The target was the molybdopterin-binding domain-containing protein of an oxidoreductase from Sphingomonadales.

Target sequence: MPLFIAPAAAALVRVMASAVQPSGLLIEGVEPAPIRISGSEIAALSHVSVSRTDHGKPVRCEGVPLAALLARVKLPSGEALRGKALTTVIVASARDGYRVSFSLGELDPELGKAGAVVADRCNGRPLDPSAGPLRLILPNDQRPARSVRQLERLSIVQLP

Its site combined a largely hydrophobic N-terminal helix with a polar, charged patch of loops and strands. The starting binder, a 91-residue minibinder, lay across both with two helices.

Starting binder: NQYEEAAPIRLKRFLEQAKQLQINIKLTKIEIKFMIKLLKKAGGKMKKIIKIVLIILIIALIIQIKQLKEAIESFIKSEIEAKKDRPPPPQ

Co-folded model of the target and the binder:
Amino acid sequence: MPLFIAPAAAALVRVMASAVQPSGLLIEGVEPAPIRISGSEIAALSHVSVSRTDHGKPVRCEGVPLAALLARVKLPSGEALRGKALTTVIVASARDGYRVSFSLGELDPELGKAGAVVADRCNGRPLDPSAGPLRLILPNDQRPARSVRQLERLSIVQLP
Amino acid sequence: NQYEEAAPIRLKRFLEQAKQLQINIKLTKIEIKFMIKLLKKAGGKMKKIIKIVLIILIIALIIQIKQLKEAIESFIKSEIEAKKDRPPPPQ
Repeated sequence: MPLFIAPAAAALVRVMASAVQPSGLLIEGVEPAPIRISGSEIAALSHVSVSRTDHGKPVRCEGVPLAALLARVKLPSGEALRGKALTTVIVASARDGYRVSFSLGELDPELGKAGAVVADRCNGRPLDPSAGPLRLILPNDQRPARSVRQLERLSIVQLP
Repeated sequence: NQYEEAAPIRLKRFLEQAKQLQINIKLTKIEIKFMIKLLKKAGGKMKKIIKIVLIILIIALIIQIKQLKEAIESFIKSEIEAKKDRPPPPQ
């Protein structure tokens, strides 16, 4: 490569490397190994629309039902969600370590039917970096404390 | 509370990001200075190629400065909005 174009190539690589952010969702506590679902894989899954009011402002988001993501890792659902399985906890973790927990039962469409969604778009746009690339939306929560911004991980924990 | 305990992590991540973006800007500025020196020595076809490289470098510099500004704005917005979502418990 001619020496005169190498600086331009290096600068463009630095631009692109800084534009690429780690994205996707790590699901751990499952067998045989943790599963990583990329942001592009999440974007390709079926999306639903959910609405809520955040701090007095309406927000409409699109994303993948959390129950659908949990089904991909073979957690019990519906009639199979019984007995010991009801002591299963899902811990959602943000990039900065903020965590909230859910029982598997509250998330199940045939039990608690929380309607939780892992959103990658709100108000017709990808989430801005302060909240995204993924955010958990709980449309029926009164306060957004469980609406984890910058969601990066779901940890499956079976209680003794 | 979790929000206050995570504050050093959020700040550290932002400072690492901002530092990397500042390094990128510094490197691109050095590359521009180098290419300007080459432009003064060049003639003919070489001079045209160096001018094109300089244009690309200037565009990259503009983008890198925008990336730094956006990182700062995103961090400030995240601190404000996350605090609203995750207020500490009453004392």

All structures and binding effects here were computed, not measured, and may be mistaken. Each trial altered the incumbent, the best binder so far.

## Trial 1

R13T, N24Q and T28M replaced binder residues that hydrogen-bonded to the target's R95 backbone, S18 and R14, respectively. With these swaps, the binder was predicted to bind far less avidly. No reliable pose emerged; disturbing three hydrogen bonds together may have been too costly.

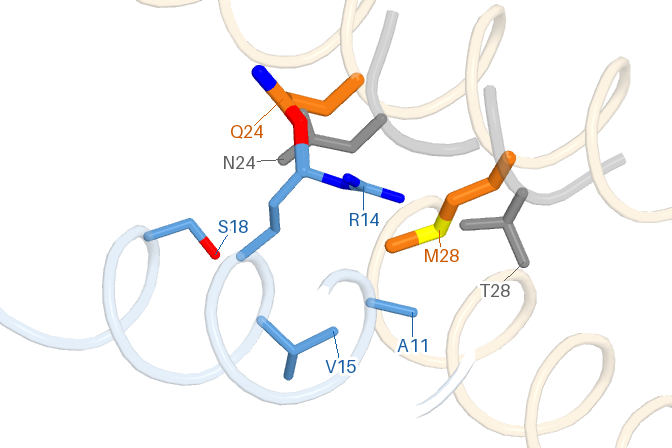
N24Q and T28M near target R14 and S18, with old side chains gray, new ones orange and target residues blue. These views use one predicted model apiece and draw its polar contacts as dashes; the text goes by what most predictions agree on, which may be fewer bonds.

## Trial 2

T28S shortened the partner of target R14, A60Y enlarged a residue grazing target A11 and V15, and S78Q altered a contact with target S130. For predicted binding, the set was very harmful. The binder could not be placed confidently, perhaps because tyrosine crowded the target helix.

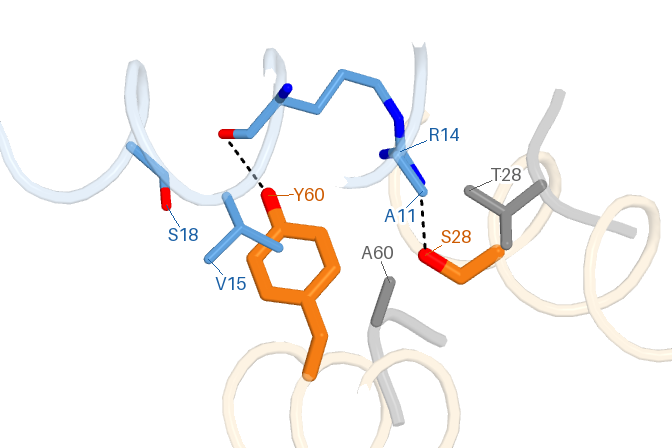
A60Y and T28S near target A11, R14 and V15.

## Trial 3

L27Y, L57W and Q64Y put aromatics where the binder had packed against target R14, P7 and A8, and V15, respectively. The modelled interface became much weaker. Its geometry was uncertain, but three rings may have overfilled the space between the helices.

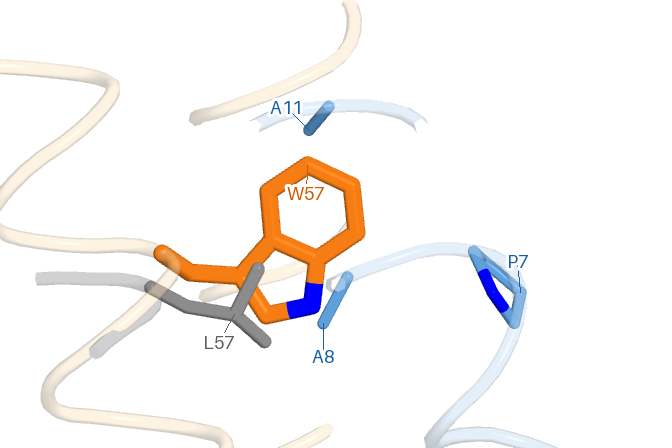
L57W near target P7, A8 and A11.

## Trial 4

Q2M replaced a hydrogen bond donor or acceptor facing the target's R99 backbone, while R10N and K77P replaced salt-bridge partners of target D96 and D128. The computed verdict was impairment, with no dependable pose. Two complementary charges were gone, and proline may also have distorted the second helix.

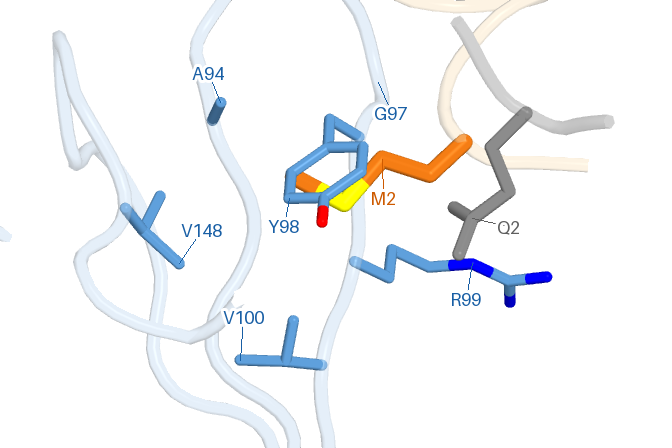
Q2M, overlaid on the incumbent's pose, near target Y98 and R99.

## Trial 5

A6K and S78E added charges at contacts with target D96 and S130. D85Y replaced an aspartate that hydrogen-bonded to target H55 and paired with R135 and R149. Modelling suggested poorer binding. Binder K6 packed on target D96, G97 and Y98, and E78 hydrogen-bonded to target Q150, but Y85 merely packed against target H55 and R149. The lost salt bridges plausibly outweighed the gains.

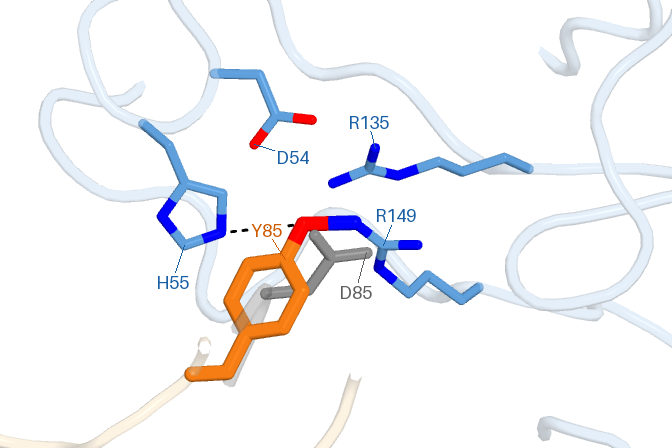
D85Y near target H55, R135 and R149, with the old binder overlaid on the new pose.

## Trial 6

M35F and I56M changed residues resting on target F4 and on A8 and L12; E81F replaced a salt-bridge partner of target R149. The variant's predicted engagement faded sharply. With no trustworthy pose, disrupted packing and the missing charge both remained possible causes.

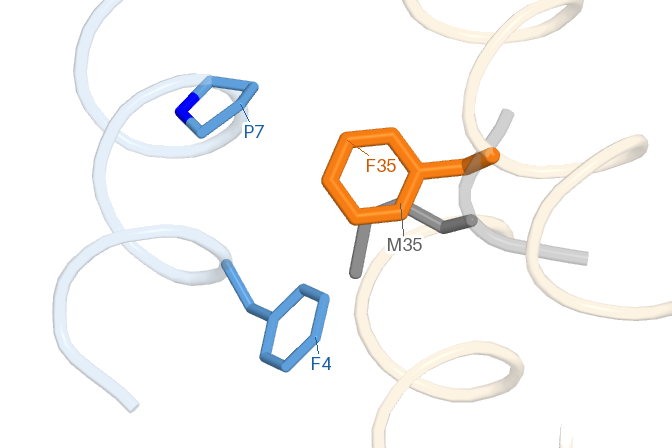
M35F near target F4 and P7.

## Trial 7

Q17T changed a residue brushing target Q21, Q67T one hydrogen-bonded to the target's V15 backbone, and R86Y one paired with target D96 and packed on Y98. The binder was expected to bind about as before, and the incumbent stayed. T17 and T67 made little or no contact. Binder Y86 packed on target Y98, A145 and R149 and hydrogen-bonded to the R149 backbone, possibly offsetting the losses.

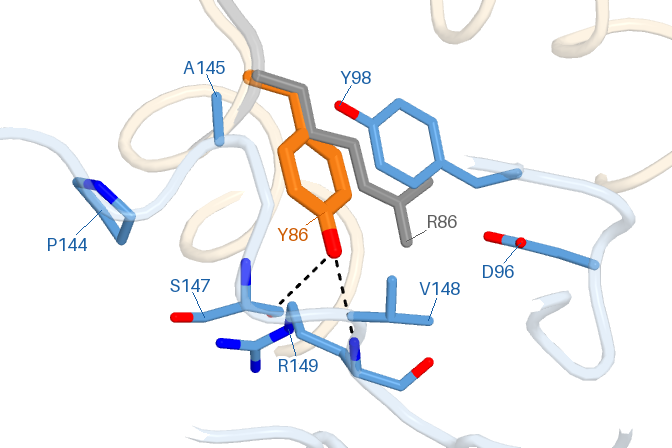
R86Y near target D96, Y98, A145 and R149.

## Trial 8

A18S and F75Y changed residues with no steady target contact, and K84R one that packed on target H55. For predicted binding, the set was highly beneficial, and all three swaps entered the incumbent. Binder S18 and Y75 stayed off the interface, R84 added a hydrogen bond to target H55, and E81 gained one to target S130. These bonds may have helped, though no swap was tested alone.

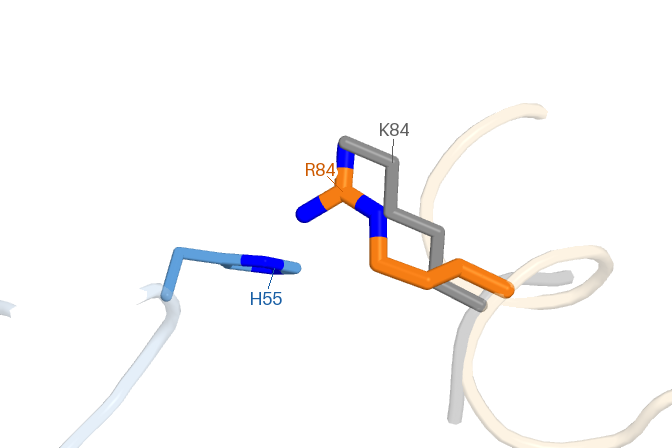
K84R beside target H55.

## Trial 9

I9M and L27K changed residues packed on target D96 and R14. E81F replaced the glutamate bonded to target S130 and R149. The computed interface became far weaker. All three positions still packed, but F81 lost both polar bonds, and binder D85 lost its salt bridge to target R135. Eroding this network, and putting lysine beside the target's positive R14, were plausible causes.

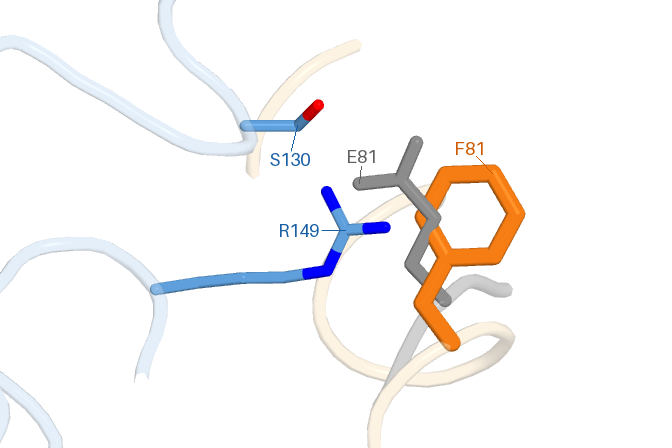
E81F near target S130 and R149.

## Trial 10

I9F and L27Q altered the contacts with target D96 and R14, and Q67H the hydrogen bond to the target's V15 backbone. The predicted verdict was severe impairment. No convincing pose was found to explain it. Since Q67T had been tolerated, losing that hydrogen bond alone seemed an unlikely cause.

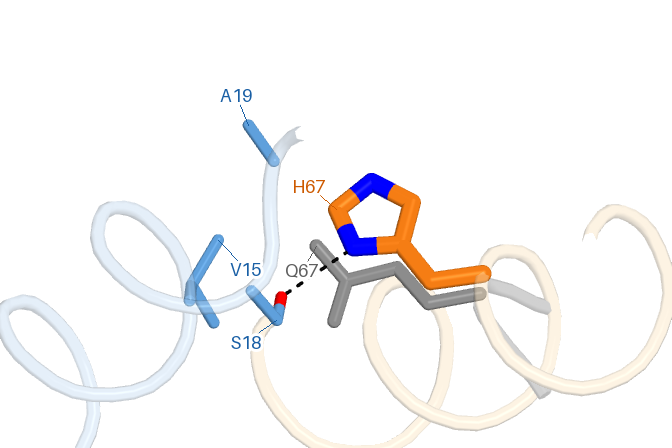
Q67H near target V15, S18 and A19.

## Trial 11

E31L replaced a salt-bridge partner of target R14, Q67H the contact with the target's V15 backbone, and D85W the partner of target R135 and R149. Modelling suggested much poorer binding and left the pose unresolved. Taking carboxylates away from three target arginines was a likely reason.

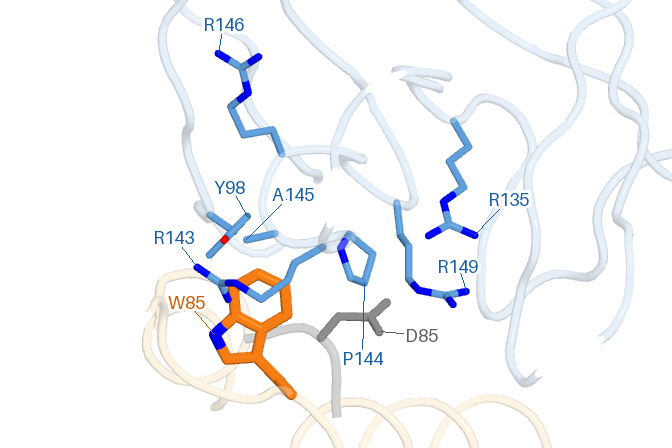
D85W, overlaid on the incumbent's pose, near target R135, P144 and R149.

## Trial 12

P8K and I80E changed residues without steady target contact, and R84E the one hydrogen-bonded to target H55. Predicted engagement intensified, and the incumbent took all three swaps. K8 and E80 remained off the interface, and E84 packed on target H55 without the hydrogen bond, so that bond appeared dispensable. Contacts did not explain the gain; removing proline may have steadied the first helix, or added negative charge may have suited the target's arginines.

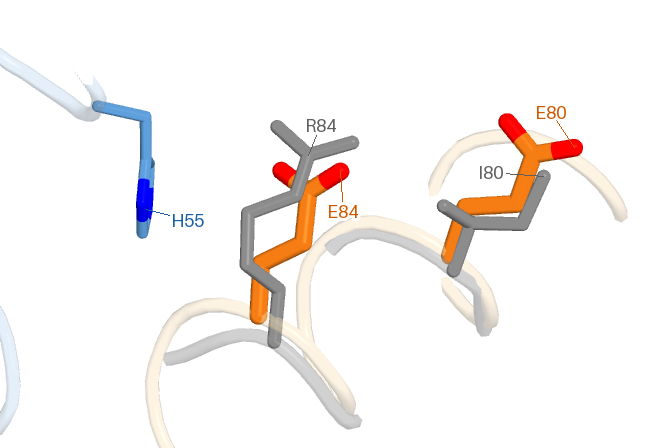
R84E and I80E, with target H55.

## Trial 13

I9Y changed the residue against target D96, E31K reversed the charge paired with target R14, and L57W enlarged the contact with target P7 and A8. The binder was predicted to bind much less avidly. Y9 reached target R95 as well as D96, W57 packed on target A8 and A11, and K31 lost contact. The pose shifted, breaking the hydrogen bonds of binder R13 and N24. Charge repulsion and added bulk may have displaced the binder.

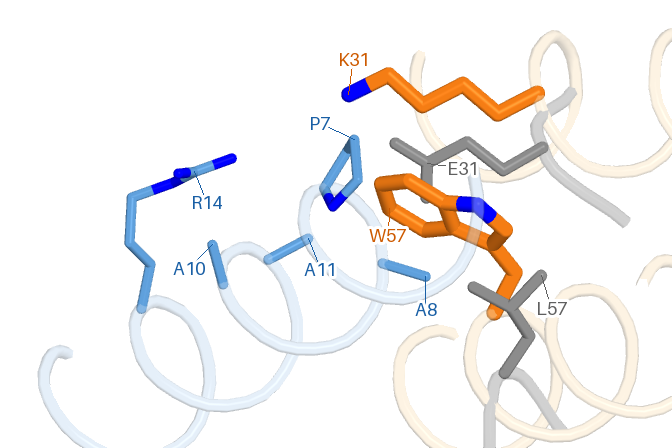
L57W and E31K near target P7, A8, A11 and R14.

## Trial 14

L38A and L57N replaced leucines packed on target F4 and on P7 and A8; R86Q replaced a partner of target D96 and Y98. For computed binding, this was very harmful. Binder A38 and M35 both lost target F4, N57 only skimmed the target helix, and Q86 kept target Y98 without the salt bridge. Thinner hydrophobic packing probably mattered, despite binder V53 picking up target F4.

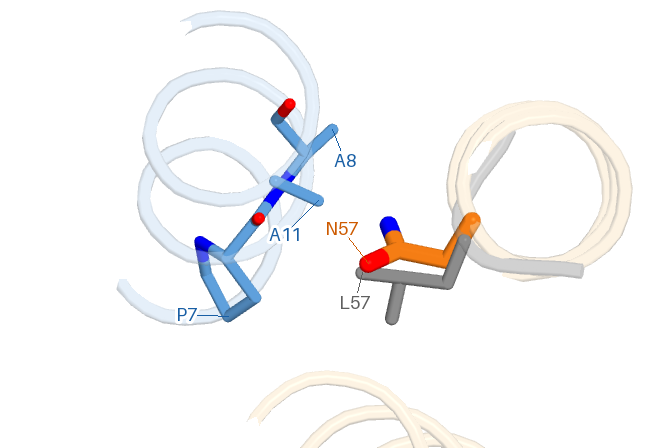
L57N near target P7, A8 and A11.

## Trial 15

Y3N changed a residue packed on target Y98, K8Q one off the interface, and E84L one against target H55. The modelled interface became neither appreciably stronger nor weaker, so the incumbent stayed. N3 barely reached target Y98 and Q8 made no steady contact. L84 still packed on target H55, to which binder D85 regained a hydrogen bond. Position 84 apparently needed no particular charge.

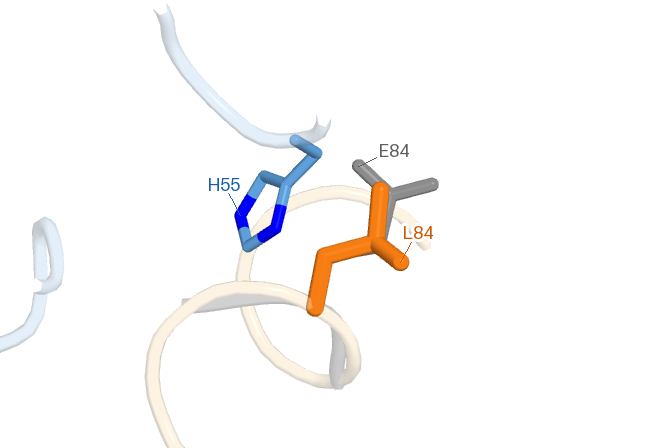
E84L beside target H55.

## Trial 16

R10N replaced a salt-bridge partner of target D96, L21S a residue grazing target S18, and Q64V one packed on target V15. The computed verdict was heavy impairment. As in the earlier trial containing R10N, no credible pose emerged, suggesting without proving that this salt bridge mattered.

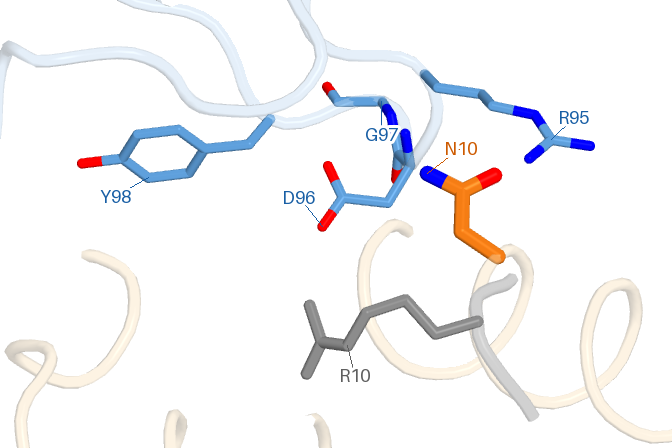
R10N, overlaid on the incumbent's pose, near target R95 and D96.

## The resulting design

The best design came from trial 12 and differed from the start by P8K, A18S, F75Y, I80E and K84E. Its interface was modelled confidently, and its predicted binding was far better than the start's.

Final binder: NQYEEAAKIRLKRFLEQSKQLQINIKLTKIEIKFMIKLLKKAGGKMKKIIKIVLIILIIALIIQIKQLKEAIESYIKSEEEAKEDRPPPPQ

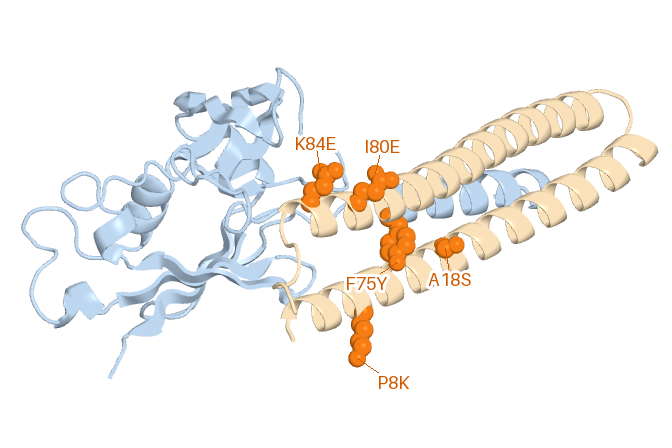
The final complex, with the target pale blue, the binder pale orange and side chains differing from the start as orange spheres.

## What the target wanted

Every swap came in a group, so these preferences were inferred. Along the target helix, the predictions favored flexible or aliphatic hydrophobic side chains: binder M35, L38 and M46 around target F4, and I56 and L57 against target P7, A8 and L12. Around target R14 and S18, they favored keeping binder N24, L27, T28 and E31.

On the polar patch, they favored complementary charges: binder R10 against target D96, K77 against D128, and E81 and D85 against R149, with D85 also reaching R135. Binder I9 and R13 were best left beside target D96 and R95. Binder position 86 accepted arginine or tyrosine, and position 84 took basic, acidic or aliphatic residues.

The predictions disfavored sets that put aromatics in place of E81 or D85, reversed E31, or made L57 bulkier or polar. Both gains came from keeping these anchors while changing position 84 and residues outside the interface.